Shaping an antibody Fv against an SCP2 domain-containing protein from Rubrobacter

The site on this Rubrobacter SCP2 domain-containing protein poses a problem of mixed chemistry. Methionine, phenylalanine and leucine side chains lie close to lysines and accessible backbone, mostly on helices. A binder has to cover the oily surface while leaving the polar groups either a partner or access to water. All structures and binding outcomes described here come from computational prediction, and none has been measured.

Target sequence: MEYGSAREYFEKMREELDADQIRELKGTYGFDIRDAGKFIVRFNEDGTLEVFDGDAGVEPDCTLMAKEKDWLSIVSGKTKPMSAFMTNKLKVKGSLGKAMKLQKVLDGGSR

Starting Fv: VH: QVQLVQSGAEVKKPGASVKVSCKASGYTFTDALIHWVRQAPGQGLEWMGYINPVVGLTKYNEKFKGKATMTSDTSASTAYMELSSLRSDDTAVYYCARDRAEHLAFAYWGQGTTVTVSS VL: DIVMTQSPSTLSASVGDRVTITCKASQSIDDFLAWYQQKPGKAPKLLISDATTLESGVPSRFSGSGSGTEFTLTISSLQPDDFATYFCQQDDDLPFTFGQGTKLEIK

Predicted complex (target, then binder):
């Protein structure tokens, strides 16, 4: 699926993940998307997620950082998340373990 | 057939430096990080840091900042770690290691390089 | 830094015994825990990743369990080849950290 903006991706994220994927990710993830904004996503144990615009005064367990172009390339499946990480197009702060779980969901999903 | 082959044992005097090499084969060198792990005699394992061989970006355990310098040569599929201003408590076995794409755990290890620092 | 504490530090056991080794993390690391076996003069060998996933080629008598802060490595029927030192390691957050090791000795 292609998205016109990072904001559109996060607005539709709830529709793109099933409850089992959400439970697997469990935790709070930050997304610092250059030229688009900051987003906080909380993945709940009950299989729901919540998206917050801005940093929401919350310290996430990990933060993924990318330029909007690179982020859209990742979530559309045009660029593998691990390739983006190795070429420094995707950066991670905080829990590498949680980032790895998200990478697997992004790489193995229908995106 | 992933293999990590390290350079041989070194004996050094205090104040010297040493550069340990880790030659990778059996995979595309730029597909994975190379980590370095230290084990002092009779001691446990300590993660020292990693190098990203695509962009040369390094992450160091704070304990080893200023002591260790990690570099790589992609044309030789080789990672390097240099230890500077050696002291007797730098005596250890130094390993290079690589994860598997499915997890961050170290599935592949070099054979280790013993560095001995003595007067 | 996340502190990993193993117990016991030394374990004496006989061939055929069931042994357990415990690893405790100073904060939740979910399932981001690995177990390694190390014999004298050799590099560590990965046994288990992600707390419970047995690495290819590792005998099925090895198993891992736990999540969060407490983890267990179990050897269901000890063999002569299993006398070694065992380390846990968290791979959740940098710096990656190892437990101090458990030396498994023949009784």
């Amino acid at each position: 699926m292609e998205y016109g903006s990072a904001r559109e991706y996060f607005e539709k994220m709830r529709e793109e993940l099933d409850a089992d994927q959400i439970r697997e990710l469990k935790g709070t993830y930050g997304f610092d998307i250059r030229d688009a904004g900051k987003f906080i996503v909380r993945f709940n144990e009950d299989g729901t997620l919540e998206v917050f615009d801005g940093d929401a005064g919350v310290e996430p367990d990990c933060t993924l950082m990318a330029k909007e172009k690179d982020w859209l390339s990742i979530v559309s499946g045009k660029t593998k998340p691990m390739s983006a990480f190795m070429t420094n197009k995707l950066k991670v702060k905080g829990s590498l373990g949680k980032a790895m779980k998200l990478q697997k969901v992004l790489d193995g999903g229908s995106r | 057939q992933v293999q990590l082959v390290q350079s041989g044992a070194e004996v050094k005097k205090p104040g010297a430096s040493v550069k340990v090499s880790c030659k990778a084969s059996g995979y595309t060198f730029t597909d994975a990080l190379i980590h370095w792990v230290r084990q002092a005699p009779g001691q446990g394992l300590e993660w020292m840091g990693y190098i990203n061989p695509v962009v040369g970006l390094t992450k160091y355990n704070e304990k080893f900042k200023g002591k260790a310098t990690m570099t790589s040569d992609t044309s030789a599929s080789t990672a390097y770690m240099e230890l500077s201003s050696l002291r007797s408590d730098d005596t250890a076995v130094y390993y290079c290691a690589r994860d598997r794409a499915e997890h961050l755990a170290f599935a592949y290890w070099g054979q280790g390089t013993t560095v001995t620092v003595s007067s | 830094d996340i502190v990993m504490t193993q117990s016991p530090s030394t374990l004496s056991a006989s061939v055929g015994d069931r042994v357990t080794i415990t690893c405790k993390a100073s904060q939740s690391i979910d399932d981001f825990l690995a177990w390694y076996q190390q014999k004298p003069g050799k590099a560590p060998k990965l046994l288990i990743s992600d707390a419970t996933t047995l690495e290819s080629g590792v005998p099925s008598r090895f198993s891992g369990s736990g999540s969060g802060t407490e983890f267990t490595l179990t050897i269901s029927s000890l063999q002569p080849d299993d006398f070694a030192t065992y380390f846990c390691q968290q791979d959740d957050d940098l710096p990656f950290t190892f437990g101090q090791g458990t030396k498994l000795e023949i009784k």

Binder residues carry H: for the heavy chain or L: for the light chain and are numbered sequentially along each chain. Target residues have no prefix.

In the starting model, H:Leu33 and the CDR-H2 loop gather around the target's Met86 and its neighbours. H:Leu104, L:Leu94 and L:Phe96 meet Leu96, while L:Asp92 hydrogen-bonds along the stretch from Ser95 to Gly97. L:Phe32 lies over Gly97, and L:Asp30 and L:Asp31 pair with Lys98 and Lys101, respectively. Each step alters the incumbent, meaning the best design so far, and is compared with it.

Step 1. Q: What is the net effect on binding when the starting design receives L:p.Asp91Asn? A: A net gain in predicted binding. This CDR-L3 residue only grazes Gly97, whether as aspartate or as asparagine, so no new contact explains the gain. Asparagine keeps much the same shape without the charge, which may make it less costly to shield from water beside the interface. The variant becomes the incumbent.

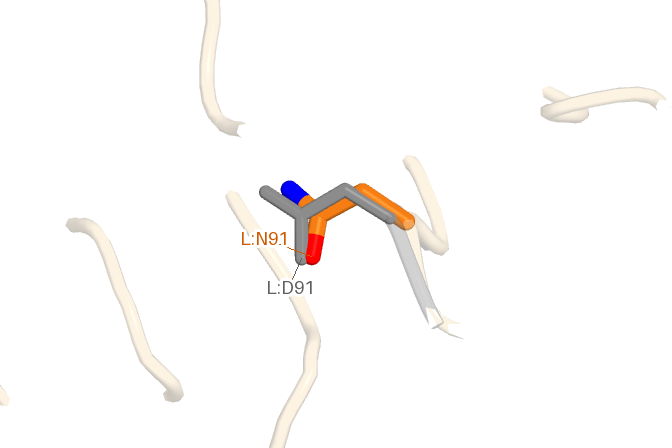
L:p.Asp91Asn is shown with the old side chain gray and the new one orange; target residues are blue in close-ups, but none is near enough to appear here. These views use one predicted model apiece and draw its polar contacts as dashes; only those that persist from model to model count as bonds in the text.

Step 2. Q: Is H:p.Ala101Met positive, negative or null for affinity? A: Null, most likely, according to the prediction. Alanine in CDR-H3 lightly brushes Met100, Gln103 and Lys104, whereas the longer methionine settles against Met82. That is a reasonable nonpolar pairing, but its benefit may be offset by the cost of holding a flexible side chain still. Alanine stays.

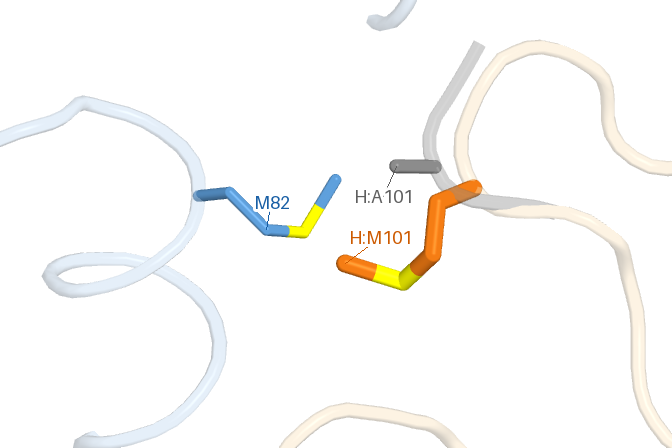
H:p.Ala101Met is shown beside the target's Met82.

Step 3. Q: Do H:p.Val54Leu and H:p.Glu102Ser together reduce binding to the target? A: Yes, they are predicted to reduce it. Leucine in CDR-H2 still rests on Met86 and Thr87, and serine in CDR-H3 keeps the hydrogen bond from its backbone to Lys104. However, H:Pro53 loses its packing against Met86, and H:Val55 against Asn88. The larger leucine may displace its loop, although the two substitutions cannot be separated here. Neither is kept.

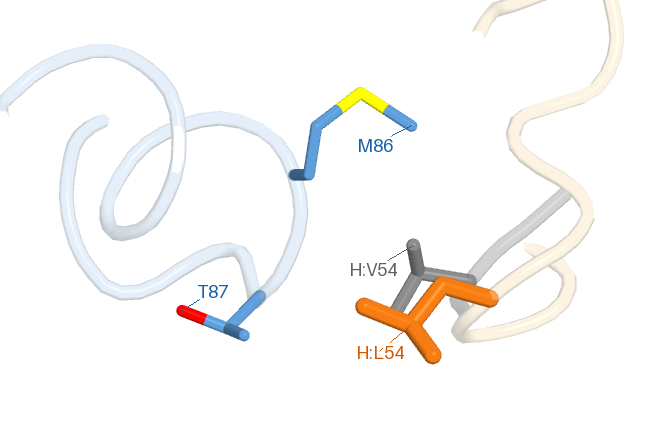
H:p.Val54Leu is shown with the target's Met86 and Thr87.

Step 4. Q: How is the binding outcome of L:p.Asp93Ile best characterised? A: Greatly improved binding, as modelled. Both side chains at this CDR-L3 position only skim the target loop at Gly94 and Ser95. Next door, L:Asp92 still hydrogen-bonds to the backbone of Gly97, though no longer through its own backbone. These small changes do not account for so large a gain. Possibly the binder benefits from shedding an unpaired charge, or the branched isoleucine steadies the loop. The substitution joins L:Asn91 in the incumbent.

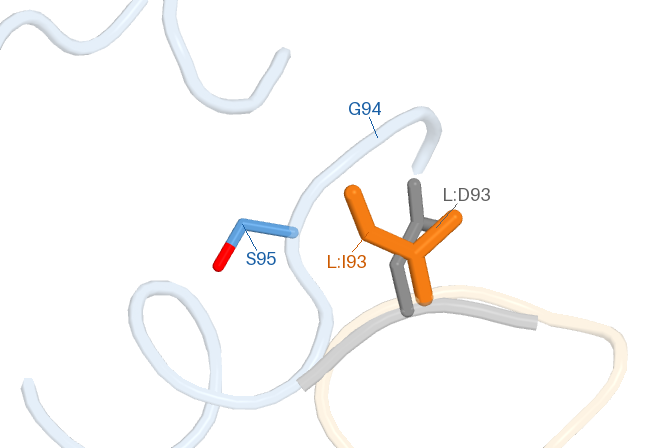
L:p.Asp93Ile is shown near the target's Gly94 and Ser95.

Step 5. Q: What is the net effect of giving the incumbent L:p.Phe32Trp and L:p.Asp92Phe? A: A large net loss in predicted binding. In the incumbent, L:Phe32 of CDR-L1 covers Gly97, Lys98 and Lys101, while L:Asp92 of CDR-L3 hydrogen-bonds to Ser95 and the backbone of Leu96 and Gly97. The variant cannot be placed reliably on the target, so its contacts are unknown. Enlarging two residues that face the same stretch plausibly crowds it, and phenylalanine cannot replace the hydrogen bonding of a carboxylate. The incumbent stands.

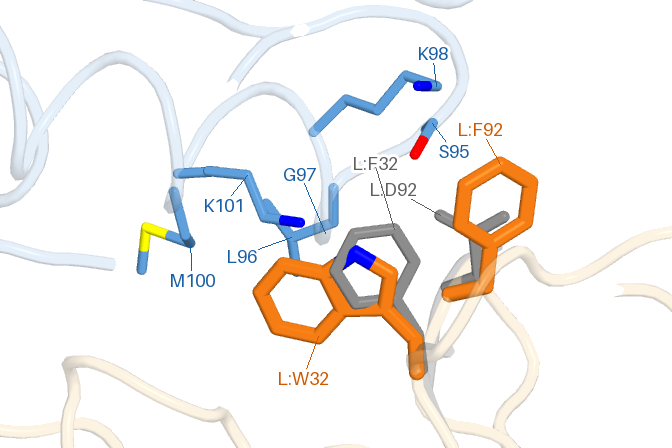
L:p.Asp92Phe and L:p.Phe32Trp are shown with the target's Ser95 to Lys98, Met100 and Lys101.

Step 6. Q: Does L:p.Phe32Tyr rate as positive, negative or null for affinity? A: Negative, most likely, in the model. Tyrosine remains against Gly97 and Lys101 and adds a hydrogen bond to the backbone of Gly97. Packing with Lys98 disappears, as does that between H:Pro53 and Met86. Making room for the hydroxyl may shift the fit at a cost greater than the new bond repays. Phenylalanine is retained.

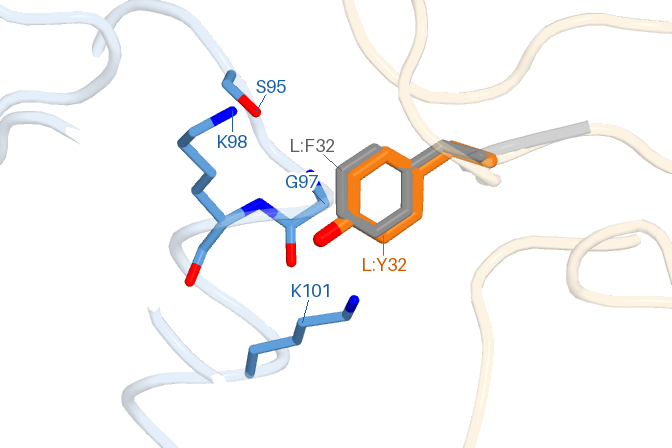
L:p.Phe32Tyr is shown with the target's Ser95, Gly97, Lys98 and Lys101.

Step 7. Q: Does H:p.His103Ser reduce binding to the target? A: No, predicted binding holds. Histidine in CDR-H3 makes only glancing contact with Lys104, and serine is similarly loose against Met100 and Lys104. The histidine ring therefore seems to contribute little at the interface. With no advantage either way, the incumbent is unchanged.

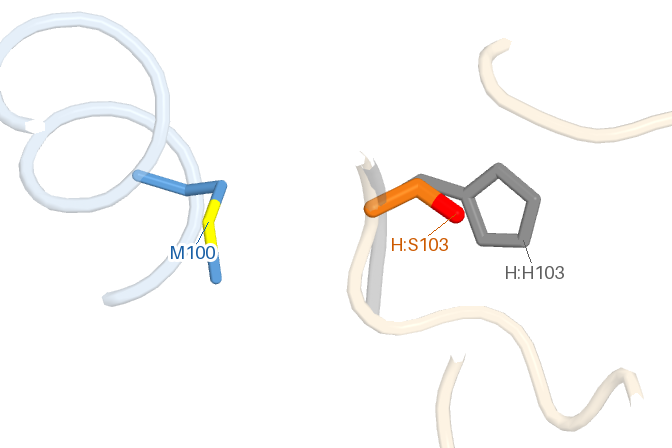
H:p.His103Ser is shown near the target's Met100.

Step 8. Q: What binding outcome follows from H:p.Leu33Tyr? A: Impaired binding is predicted. Leucine in CDR-H1 nestles against both Phe85 and Met86, but tyrosine holds on to Met86 alone. Elsewhere L:Ile93 comes to rest on Ser95, which does not make up the difference. A compact aliphatic side chain appears to fit this hydrophobic helix surface better than a long, flat ring with a polar tip. Leucine stays.

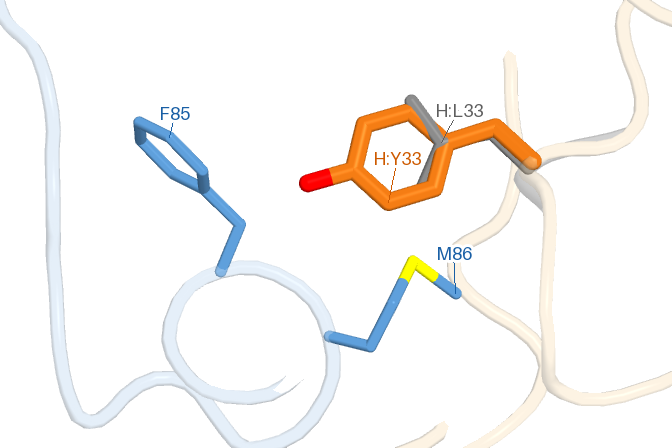
H:p.Leu33Tyr is shown with the target's Phe85 and Met86.

Step 9. Q: What is the net effect on binding of H:p.Ala32Tyr combined with L:p.Phe96Leu? A: A computed net loss. The CDR-H1 position remains at the fringe of Met86 despite its new ring. In CDR-L3, the binder's phenylalanine presses on the target's Leu96, whereas its smaller replacement finds no lasting contact. H:Glu102 also loses its backbone hydrogen bond to Lys104, while L:Asp92 regains a backbone-to-backbone bond with Gly97. Thinner cover over Leu96 is a plausible cause, but neither substitution is tested alone. Both are dropped.

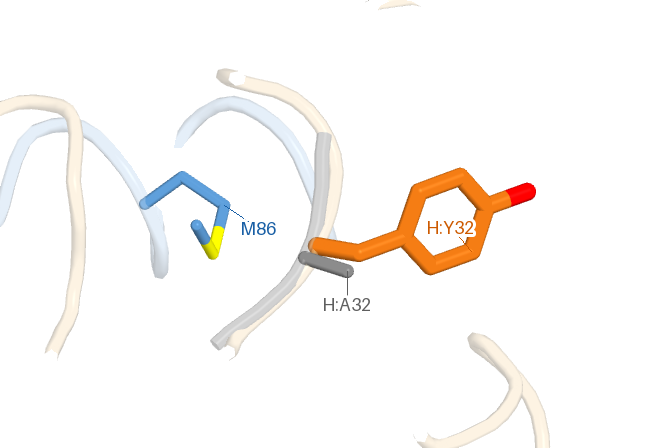
H:p.Ala32Tyr is shown near the target's Met86.

Step 10. Q: Is L:p.Asp31Gln positive, negative or null for affinity? A: Most likely null, as computed. Aspartate in CDR-L1 forms a salt bridge with Lys101, and glutamine scarcely reaches that lysine. The bridge seems to be worth little overall, as often happens when water can solvate both charges about as well as they satisfy each other. The incumbent keeps its aspartate.

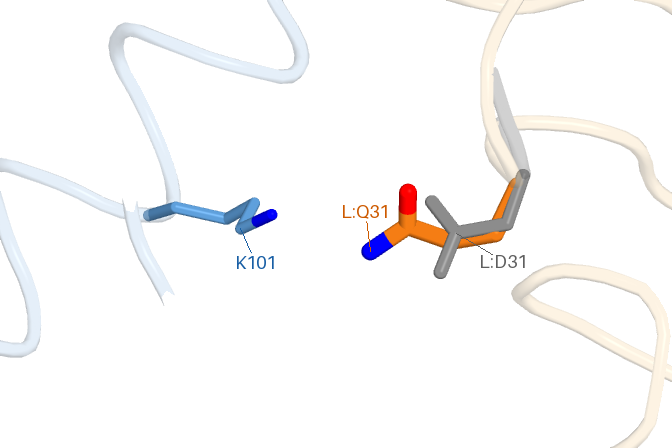
L:p.Asp31Gln is shown with the target's Lys101.

Step 11. Q: Do H:p.Tyr50Ser and H:p.Leu104Gln reduce binding to the target? A: Yes, predicted binding falls sharply. Beforehand, H:Tyr50 in CDR-H2 just brushes Phe85, and H:Leu104 in CDR-H3 sits against Leu96 and Met100. Afterwards, no dependable arrangement of the complex emerges. A polar amide is probably a poor match for that oily patch, and removing the tyrosine ring may also undermine the binder's own loops. The share of each is unknown, and neither is carried forward.

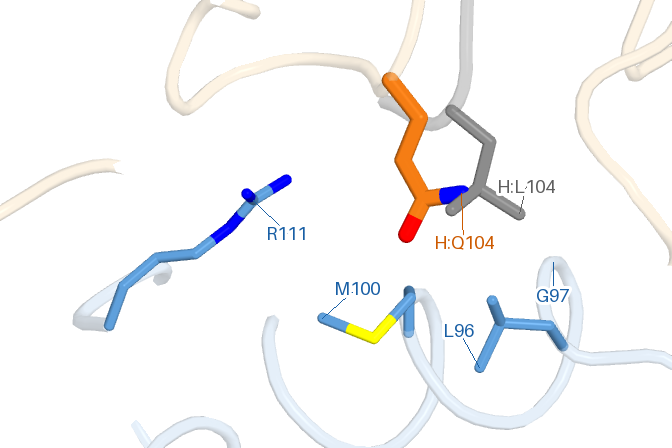
H:p.Leu104Gln is shown with the target's Leu96, Gly97, Met100 and Arg111.

Step 12. Q: How does binding fare with L:p.Phe32Leu and L:p.Asp92Pro? A: It is severely impaired in the prediction. Leucine reaches Gly97 and Lys101 but gives up Lys98. Proline is modelled with backbone hydrogen bonds to Leu96 and Gly97, yet it lacks the aspartate's bonding and packing with Ser95. L:Phe96 also slips off Leu96. Backbone pairing alone appears insufficient here, though the damage could come from either substitution or from both. The incumbent remains.

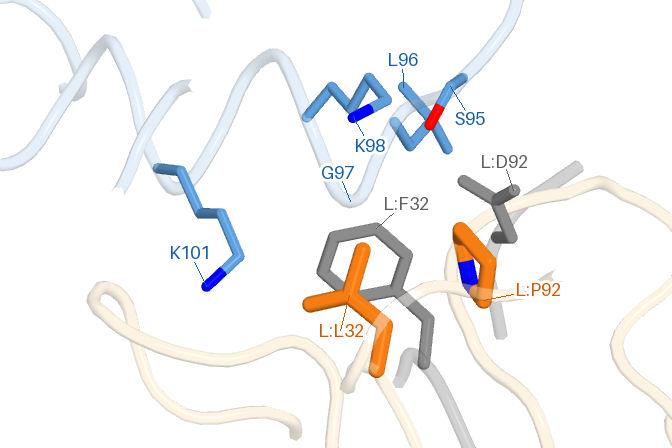
L:p.Asp92Pro and L:p.Phe32Leu are shown with the target's Ser95 to Lys98 and Lys101.

Step 13. Q: Does the pair H:p.Leu104His and L:p.Asp31Lys rate as positive, negative or null for affinity? A: Negative, most likely, by prediction. Histidine keeps the contact with Met100 but loses Leu96. The new lysine bridges to Glu24 where aspartate bridged to Lys101, and L:Asp30 picks up Lys101. Since giving up the original bridge makes little difference in step 10, suspicion falls on the lost hydrophobic packing, although reversing a charge may carry its own cost. The pair is set aside.

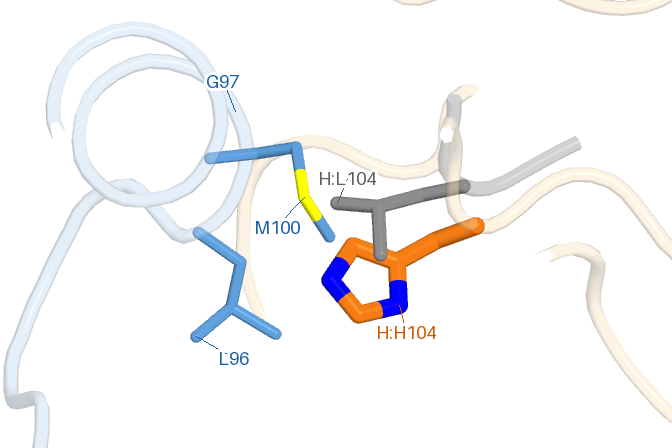
H:p.Leu104His is shown with the target's Leu96, Gly97 and Met100.

Step 14. Q: What is the net effect on binding when the incumbent receives H:p.Glu102Tyr? A: No net effect is predicted. Glutamate in CDR-H3 engages Lys104 through its own backbone. Tyrosine instead lies against Met82, Gln103, Lys104 and Asp107, and hydrogen-bonds to Asp107 and the backbone of Met82. The broader contact brings no evident reward, perhaps because stripping water from these polar groups costs as much as the new interactions return. Glutamate stays.

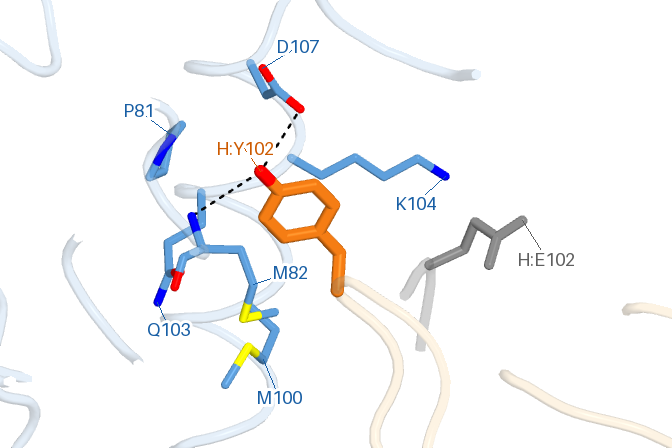
H:p.Glu102Tyr is shown with the old binder laid onto the new pose, among the target's Pro81, Met82, Met100, Gln103, Lys104 and Asp107.

Step 15. Q: Do H:p.Leu33Asp and L:p.Phe32Lys reduce binding to the target? A: Yes, they are expected to reduce it greatly. The original leucine covers Phe85 and Met86, and the phenylalanine spans Gly97, Lys98 and Lys101. The variant's position on the target is too uncertain for contacts to be read. In the incumbent's geometry, a carboxylate would face hydrophobic side chains and a lysine would face other lysines, and either mismatch could be harmful. Neither substitution is kept.

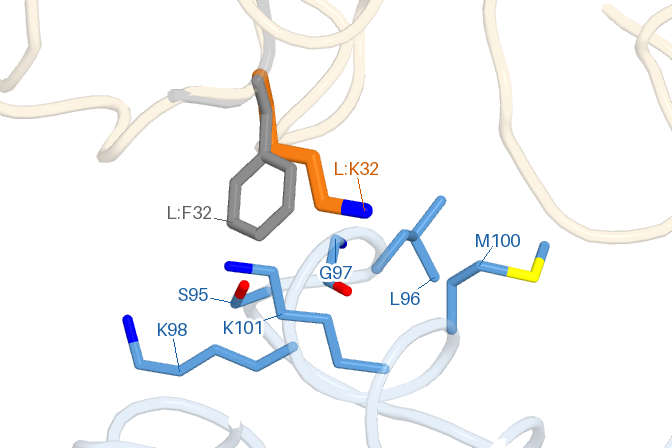
L:p.Phe32Lys is shown with the variant laid onto the earlier design's pose, beside the target's Ser95 to Lys98, Met100 and Lys101.

Step 16. Q: How is the binding outcome of H:p.Asp31Ser best described? A: Unchanged binding, as modelled. Aspartate and serine at this CDR-H1 position both make only marginal contact with Met86. The position probably stays well hydrated, which would explain why removing a negative charge brings no benefit here. The incumbent carries on as it is.

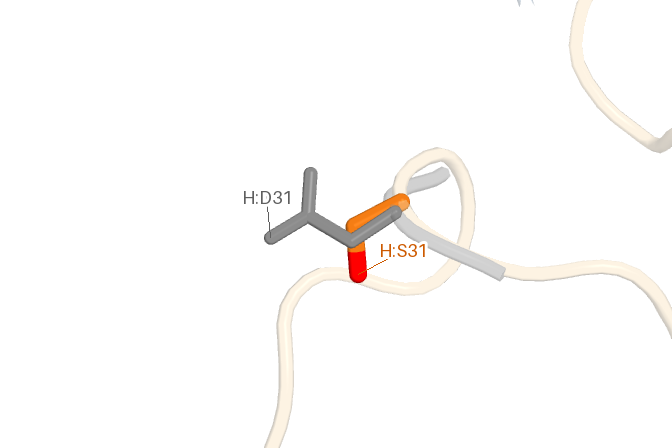
H:p.Asp31Ser is shown with no target residue close enough to be drawn.

Step 17. Q: What is the net effect on binding of H:p.Val54Asp? A: A large net loss in computed binding. Valine leans on Met86 and Thr87, whereas aspartate retains only a faint touch on Thr87. H:Pro53 also comes away from Met86. As the sole substitution, the aspartate is responsible, probably because its charge is costly to bury against methionine with no positive partner. Valine remains in the incumbent.

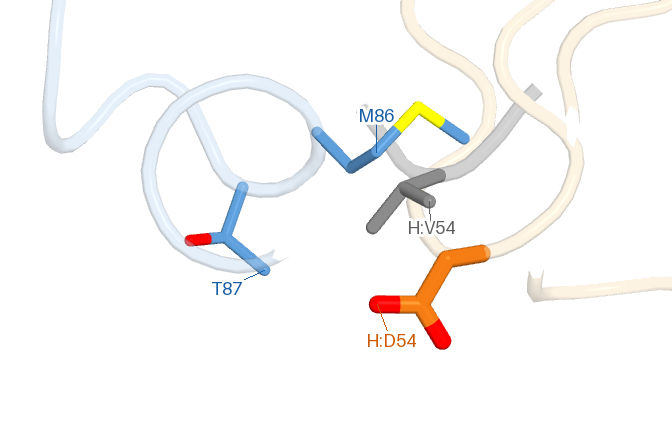
H:p.Val54Asp is shown with the target's Met86 and Thr87.

Step 18. Q: Are H:p.Val54Ser and H:p.Asp99Thr together positive, negative or null for affinity? A: Positive, most likely, in the prediction. Serine stays against Met86 and adds a hydrogen bond to its backbone, although packing with Thr87 is lost, as is that of H:Pro53 with Met86. In CDR-H3, neither H:Asp99 nor the threonine replacing it makes sustained contact with the target. The gain could come from the new hydrogen bond, from an indirect effect of removing the charge, or from both. The two substitutions enter the incumbent together.

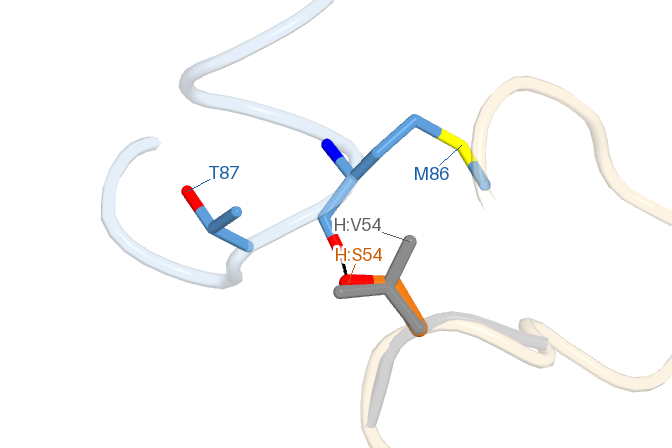
H:p.Val54Ser is shown with the target's Met86 and Thr87.

The best design overall is the one from step 18, which carries L:p.Asp91Asn, L:p.Asp93Ile, H:p.Val54Ser and H:p.Asp99Thr. Its predicted binding is far better than that of the starting Fv, and its interface is modelled with confidence.

Final Fv: VH: QVQLVQSGAEVKKPGASVKVSCKASGYTFTDALIHWVRQAPGQGLEWMGYINPSVGLTKYNEKFKGKATMTSDTSASTAYMELSSLRSDDTAVYYCARTRAEHLAFAYWGQGTTVTVSS VL: DIVMTQSPSTLSASVGDRVTITCKASQSIDDFLAWYQQKPGKAPKLLISDATTLESGVPSRFSGSGSGTEFTLTISSLQPDDFATYFCQQNDILPFTFGQGTKLEIK

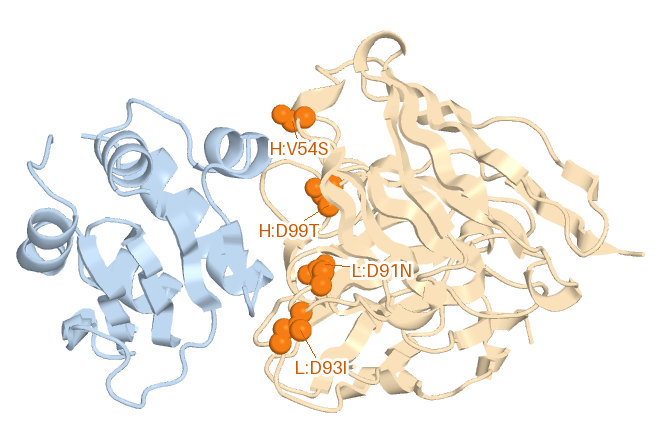
The whole final complex is shown with the target pale blue, the binder pale orange and the side chains that differ from the start as orange spheres.

What does this target want from a binder? The predictions favor closely fitting nonpolar side chains over its hydrophobic helix surfaces: H:Leu33 on Phe85 and Met86, H:Leu104 on Leu96 and Met100, and L:Leu94 and L:Phe96 on Leu96. They also favor L:Phe32 across Gly97 and the nearby lysines, with L:Asp92 hydrogen-bonding from Ser95 to Gly97. Of these, only H:Leu33 and L:Phe32 are tested by single substitutions, and both outperform tyrosine. The case for the others rests on paired substitutions or modelled contacts.

Around that core, the predictions favor uncharged residues on either side of L:Asp92, namely L:Asn91 and especially L:Ile93, even though both hardly touch the target. Beside Met86 they favor a small, neutral residue, with H:Ser54 doing best in the company of H:Thr99. Reaching toward Met82 from CDR-H3 brings no predicted gain, and the salt bridge from L:Asp31 appears dispensable. The changes to avoid, on these predictions, are charged or strongly polar side chains against the hydrophobic patches, extra bulk where the fit is already close, and substitutions that uncover the target's Leu96.